# Designing a minibinder for ribosomal protein bL12

The target was large ribosomal subunit protein bL12.

Target sequence: MGKLDKKQLIESLKEMTIVEIDEIIKAVEEAFGVTATPIVAAGAAGATQEAASEVSVKVTGYADNAKLAVLKLYREITGVGLMEAKTAVEKLPCVVKQDIKPEEAEELKKRFVEVGATVEVK

Starting binder: SMAEILEKSFKDTVIKGISLALDVLIKANEKEKSGKHLSKRLRRRKKKAAELLPLLRELIKIFLKADLKGQADAIEMAKDGVREFQN

Folding the sequences together gives this model.
């Protein structure tokens, strides 16, 4: 086993159920010491002056079953990569856009609420 | 059936992600055990592998509970994660 190559493991994975594959991923994470590290959200105070007539859209929450839909929408709107978007939506509150017209902000809020997010416009 | 098609597509995508992450993790582990320093690129890819694997596990949990639409969404996201890892 320790000398079996990756090829044999991958072929074995093809015969496994999705549940069994999850167990293998967990074992890989443990074997290589790549368990999820808590991302320390630097508590940078978001003390930005919002003196403009324009507003910002922030996602403040979402249901667990809405996370994937919120992530997809966030990526569509911001254009960022998947892992960057995942990090952003996991560090709530999450700014989607800032310095936009109120009409645009209301449209974005509607889209996020439709997918199960809680949104703040200010 | 559609359910079987989605399950196969999801498995294939997840397995591809595991394969790519393992390439990086095995290489990094071999260099570390031999006392060699990891290049900047290899360190970055090791970090990305550590991010990809938990994503795949989260998508598995979503896939197992989802209806067909949710399963299709999970597949799309898994493909995106693999594609971004390769870039």
């Amino acid at each position: 086993m320790g000398k079996l190559d990756k090829k044999q493991l991958i072929e074995s994975l093809k015969e496994m159920t999705i549940v069994e594959i999850d167990e293998i991923i967990k074992a890989v994470e443990e074997a290589f010491g790549v368990t999820a590290t808590p991302i320390v959200a630097a508590g940078a105070a978001g003390a930005t002056q919002e003196a403009a007539s324009e507003v910002s859209v922030k996602v403040t929450g979402y249901a667990d079953n809405a996370k994937l839909a919120v992530l997809k929408l966030y990526r569509e709107i911001t254009g960022v990569g998947l892992m960057e978007a995942k990090t952003a939506v996991e560090k709530l509150p999450c700014v989607v856009k800032q310095d936009i017209k109120p009409e645009e902000a209301e449209e974005l809020k509607k889209r996020f609420v439709e997918v199960g997010a809680t949104v703040e416009v200010k | 059936s559609m359910a079987e098609i989605l399950e196969k597509s999801f498995k294939d995508t997840v397995i591809k992600g595991i394969s790519l992450a393992l390439d990086v993790l095995i290489k990094a582990n071999e260099k570390e055990k031999s006392g060699k320093h990891l290049s900047k690129r290899l360190r970055r890819r090791k970090k990305k592998a550590a991010e990809l694997l938990p994503l795949l596990r989260e998508l598995i949990k979503i896939f197992l509970k989802a209806d067909l639409k949710g399963q299709a969404d999970a597949i799309e996201m898994a493909k995106d994660g693999v594609r971004e890892f390769q870039n």

All structures and outcomes here were computed from a structural model, so they are plausible but unverified predictions.

## Helix 1 and the polar side of helix 2

The first candidate, I18F/P54S, ranked higher than the starting binder and became the incumbent. On binder helix 1, I18 had touched target L13 and I25, whereas phenylalanine also reached L9, I10, I24 and V28. On helix 2, S54 only grazed target E29, where proline had rested. The larger ring probably filled the hydrophobic groove better, although neither substitution was tested alone.

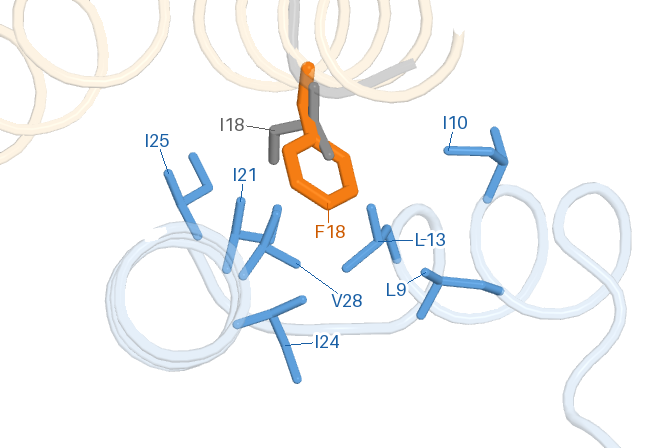
I18F among target L9, I10, L13, I24, I25 and V28, with the old side chain gray, the new one orange and target residues blue. In every panel, a dashed line is a polar contact in that particular model; the description keeps to bonds found in a majority of the models.

Next came I62Q/K69E, which was expected to enhance affinity and was kept. On helix 2, I62 had lacked a stable partner, but glutamine lay against target L68 and hydrogen-bonded to the backbone of D64. Binder K61 and K65 also gained salt bridges to D64. Position 69, on helix 3, made no lasting contact either way, so this polar network seemed the likelier cause.

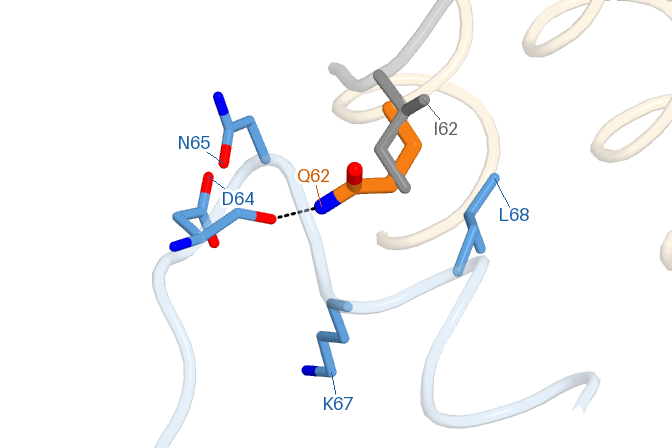
I62Q beside target D64, N65, K67 and L68.

R57K/E58D, on helix 2, ranked lower than the incumbent. Arginine had bridged target D22 and E29, while lysine paired only with E29. Binder D58 kept the salt bridge to target K67 and added one to K86, but binder Q62 and K65 lost their bonds to target D64. Preserving charge was apparently not enough when the side chains became shorter.

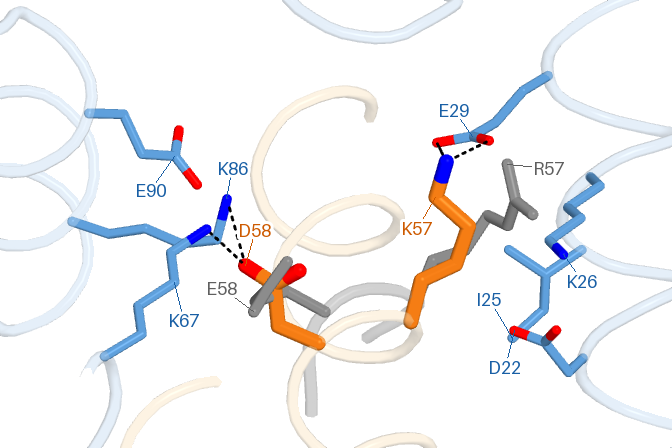
R57K/E58D with target D22, E29, K67, K86 and E90.

F18I/Q62I restored two starting residues and was expected to reduce affinity greatly. Binder I18 reached only target L13 and I25. Binder I62 still touched target L68, but its side chain could not hydrogen-bond, and the neighboring salt bridges to target D64 disappeared too. Either loss could have mattered.

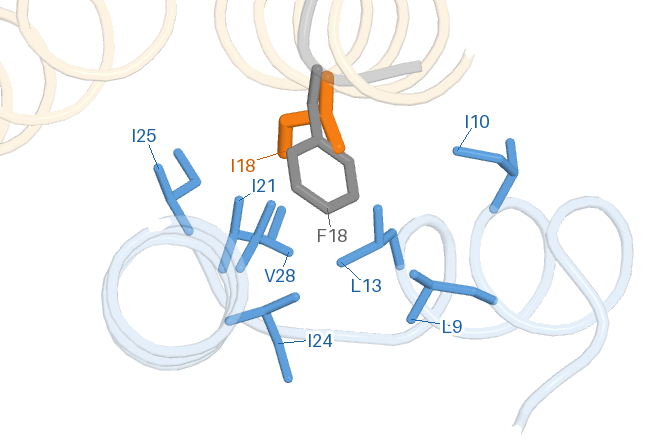
F18I amid target L9, I10, L13, I24, I25 and V28.

## Around target F32 and M83

With N29L/L55V/I60N, the ranking was essentially unchanged, and the incumbent stayed. On helix 1, L29 met target F32 as asparagine had. On helix 2, V55 retained target L82, M83 and K86, while N60 stayed against target I18 and D22 and added a hydrogen bond to D22. Each position kept its partners, which may explain the tolerance.

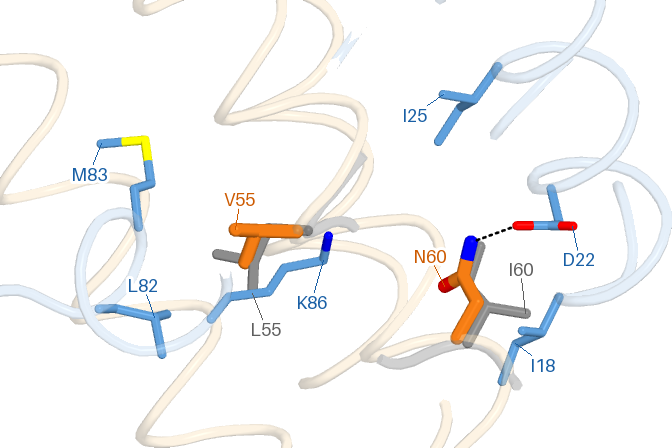
L55V/I60N with target I18, D22, L82, M83 and K86.

The candidate I26L/Q62V/E84L ranked far lower. Binder L26, on helix 1, preserved the contact with target F32, but with V62 the polar network around target D64 was gone. On helix 3, E84 had hydrogen-bonded to the backbone of target L82 and M83, whereas leucine merely leaned on L82. Removing two sets of backbone bonds together was a plausible cause.

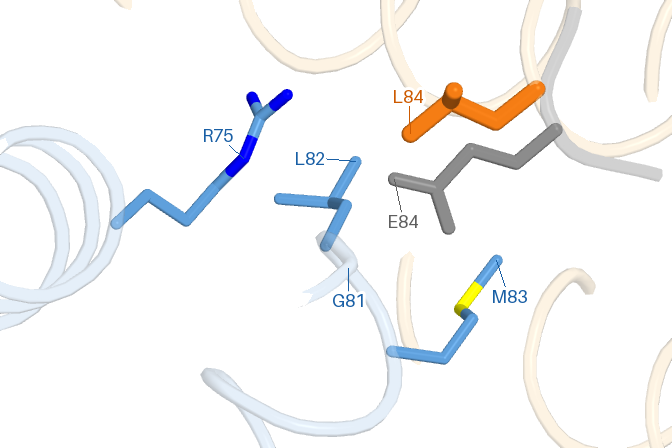
E84L near target R75, G81, L82 and M83.

T13A/L25A/E51M ranked higher and became the incumbent. On helix 2, E51 had only brushed target M83, while methionine settled against it, a suitable pairing of nonpolar side chains. On helix 1, A25 kept target F32 and V34, and position 13 still had no regular partner. Binder K46 and A50 gained contacts with target V34 and T35, respectively, perhaps because alanine let that loop come closer. The credit could not be divided.

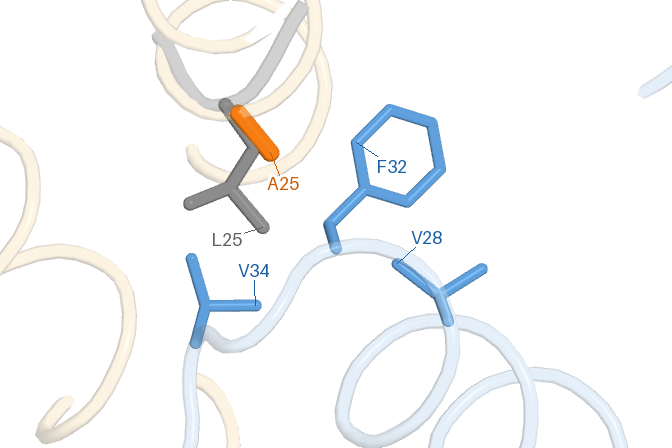
L25A beside target V28, F32 and V34.

## The middle of helix 2 and the face of helix 3

A large reduction in affinity was expected from S54W/L56V, on helix 2. In the incumbent, S54 hydrogen-bonded to target K86. Tryptophan exchanged that bond for contacts with target K67, L68, L71 and K86, while binder L55 lost hold of target L82 and K86. Position 56 remained marginal. The bulky ring may have disrupted its neighbor's packing.

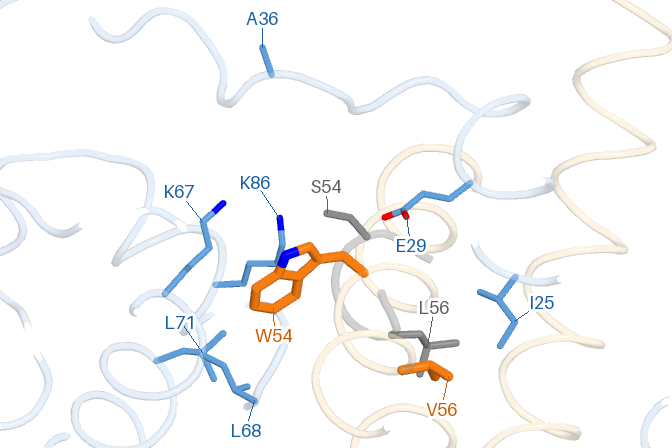
S54W/L56V with target I25, K67, L68, L71 and K86.

D23Y/M77Q ranked much lower. On helix 1, tyrosine gave up the salt bridge to target K6 and found no steady replacement, and binder F18 slipped from target L9 and I10. On helix 3, M77 had spanned target L68, L71, K72 and L82. Glutamine kept L82 and bonded to the L68 backbone, but probably suited this largely nonpolar patch less well.

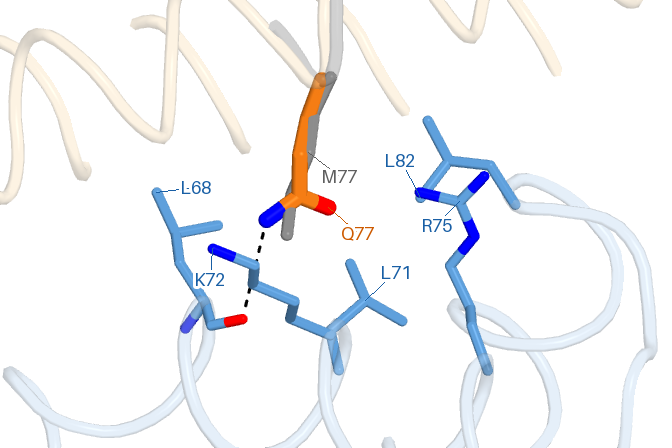
M77Q among target L68, L71, K72 and L82.

K46R/R57M, both on helix 2, was expected to reduce affinity sharply. Binder M57 still lay along target I25 and K26 but, being uncharged, lost both salt bridges to D22 and E29. Binder R46 left target V34, and binder A25 and A50 also lost contacts with that loop. Together with the earlier lysine variant, this suggested that the acidic pair favored arginine, though neither candidate isolated it.

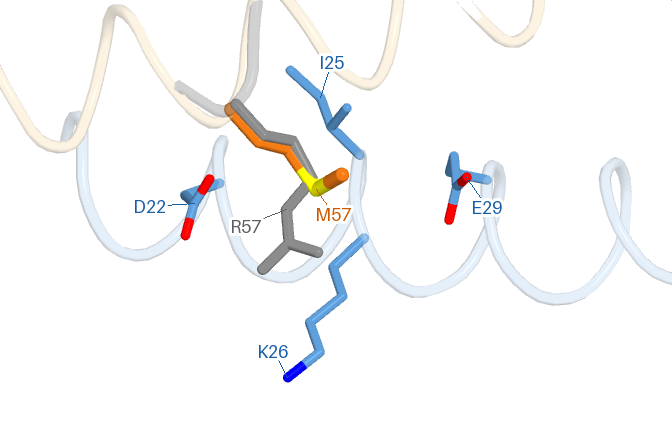
R57M facing target D22, I25, K26 and E29.

Q62M/M77I ranked far below the incumbent. Binder M62 touched target K67 and L68 but lacked glutamine's hydrogen bond to the D64 backbone. Binder I77 kept the same partners as methionine. The missing bond was the more visible explanation, although branched isoleucine might also have fitted less comfortably.

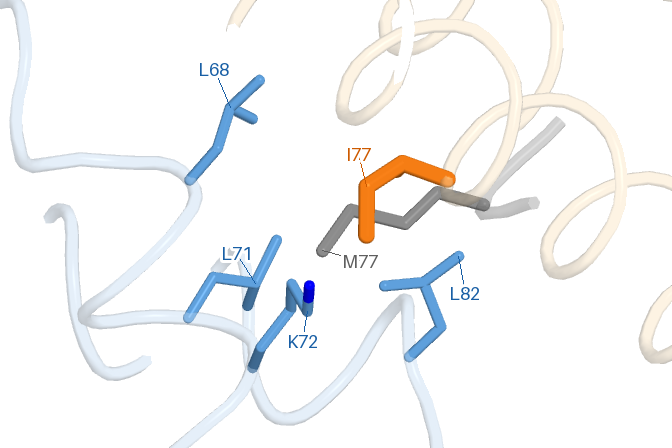
M77I against target L68, L71, K72 and L82.

For L53R/G81Y, the expectation was greatly reduced affinity. On helix 2, L53 had rested on target I25 and E29, which arginine scarcely reached. On helix 3, Y81 found no stable partner where glycine had skimmed target L82 and M83. The whole binder shifted, and its F18 lost target L9 and I10. Either larger side chain might have forced the move.

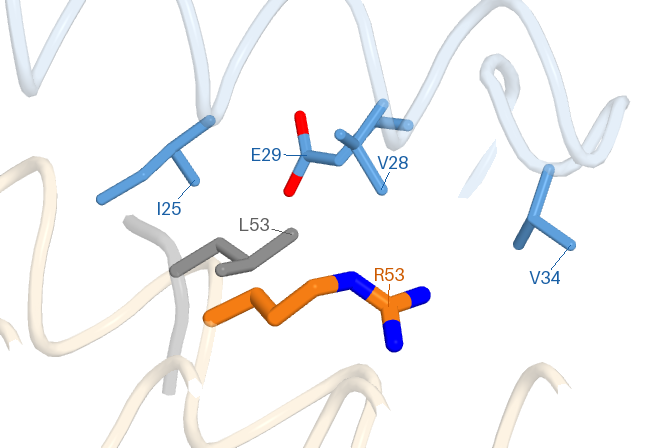
L53R near target I25, V28, E29 and V34.

L55D/E84F ranked much lower too. Binder D55 kept target L82 and gained a salt bridge to R75, but let go of K86. Binder F84 met target K72, abandoning glutamate's bonds to the backbone of target L82 and M83. Binder M51 and S54 also lost their links to target M83 and K86. The new charge pair apparently could not compensate.

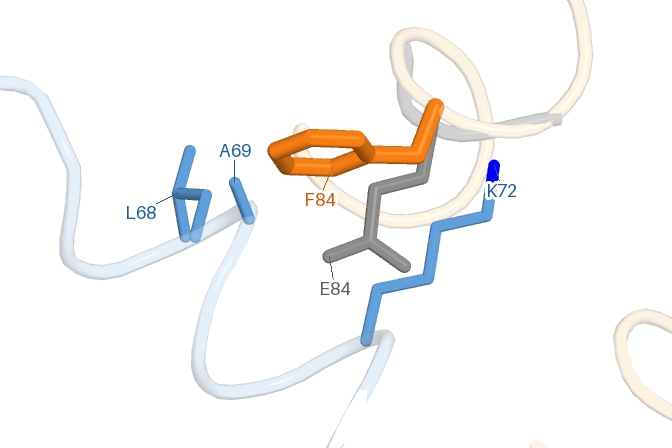
E84F with target L68, A69 and K72, the old binder superimposed on the new pose.

## Along helices 1 and 2

K48R/L53D/F63Y, all on helix 2, was expected to leave affinity about the same and was not adopted. Binder R48 remained barely within reach of target M83, Y63 kept target I18, and D53 held target I25 but not E29. Binder F18 lost target L9 and I10, while binder E84 gained a salt bridge to target R75. The contacts did not clearly explain why this was tolerated.

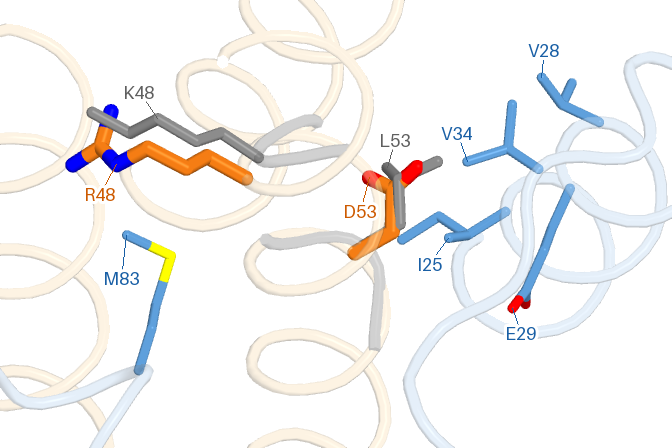
K48R/L53D with target I25, V28, E29, V34 and M83.

N29R/Q62I ranked lower. Binder R29 preserved the contact with target F32, and I62 that with target L68. However, target D64 lost both its backbone hydrogen bond and its salt bridge to binder K65, again pointing to the value of glutamine's amide.

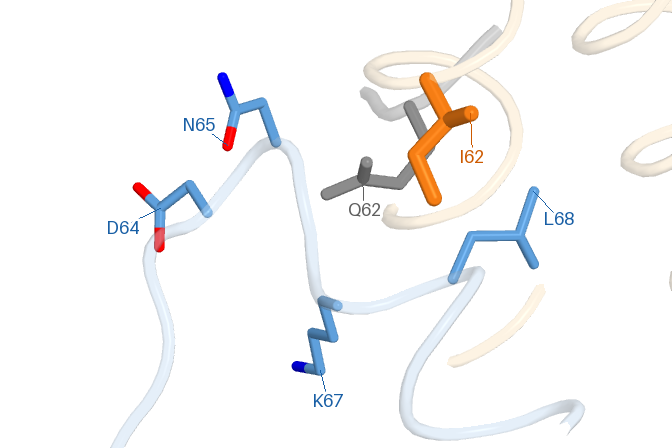
Q62I beside target D64, N65, K67 and L68.

K11R/I15W/E58D was expected to reduce affinity by a wide margin. On helix 1, R11 retained target I18 and I21 but lost lysine's hydrogen bonds to the backbone of K14 and M16. Binder W15 traded target K14 and I21 for I10, and binder S19 stopped bonding to target K6. Binder D58 again bridged target K67 and K86. The added bulk may have unseated helix 1, though D58 could have contributed.

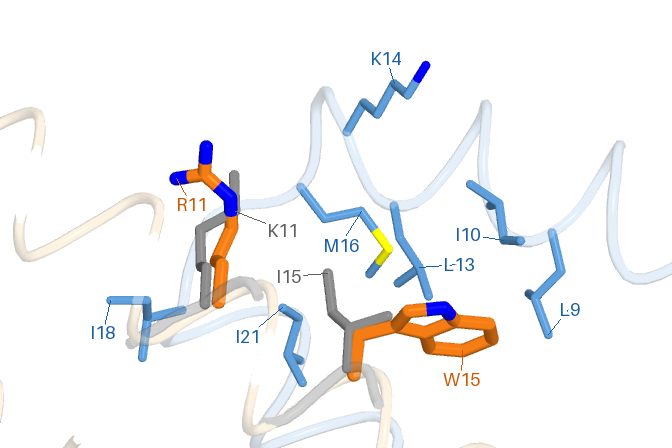
K11R/I15W with target I10, L13, K14, M16, I18 and I21.

## The whole interface

The best design carried T13A/I18F/L25A/E51M/P54S/I62Q/K69E. It ranked far higher than the starting binder, and its interface was predicted with confidence.

Final binder: SMAEILEKSFKDAVIKGFSLALDVAIKANEKEKSGKHLSKRLRRRKKKAAMLLSLLRELIKQFLKADLEGQADAIEMAKDGVREFQN

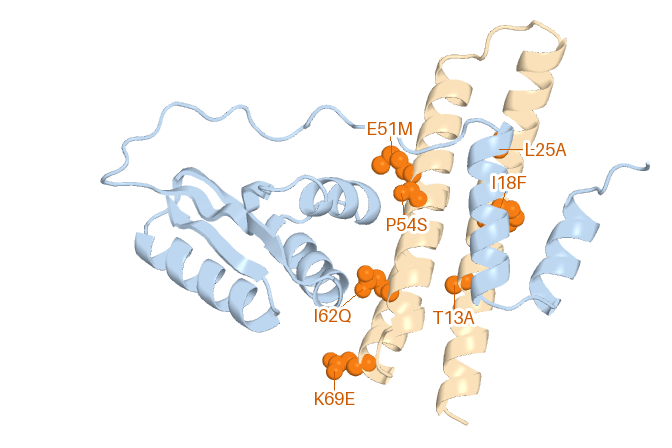
The final complex, with the target pale blue, the binder pale orange and side chains that differ from the start as orange spheres.

The predictions favored well-fitted nonpolar packing bordered by specific polar bonds, although every residue's role was inferred from combined substitutions. On helix 1, they favored aromatic F18 in the target groove around L13 and I25, with K11 bonding to the target backbone and D23 pairing with target K6. A small residue sufficed at binder position 25.

On helix 2, they favored R57 between target D22 and E29, and the amide of Q62 at the target D64 backbone, flanked by binder K61 and K65. Nonpolar side chains suited binder positions 51 and 55, with small, polar serine at 54. On helix 3, they favored flexible M77 against target L68, L71 and L82, and E84 accepting hydrogen bonds from the target backbone.

The changes to avoid, by these predictions, were nonpolar replacements at binder positions 57, 62 and 84, and large aromatic rings at 15, 23, 54 and 81. Extra bulk accompanied a higher ranking where a hydrophobic groove could receive it, but new contacts did not rescue candidates that gave up the backbone hydrogen bonds of binder K11 or Q62.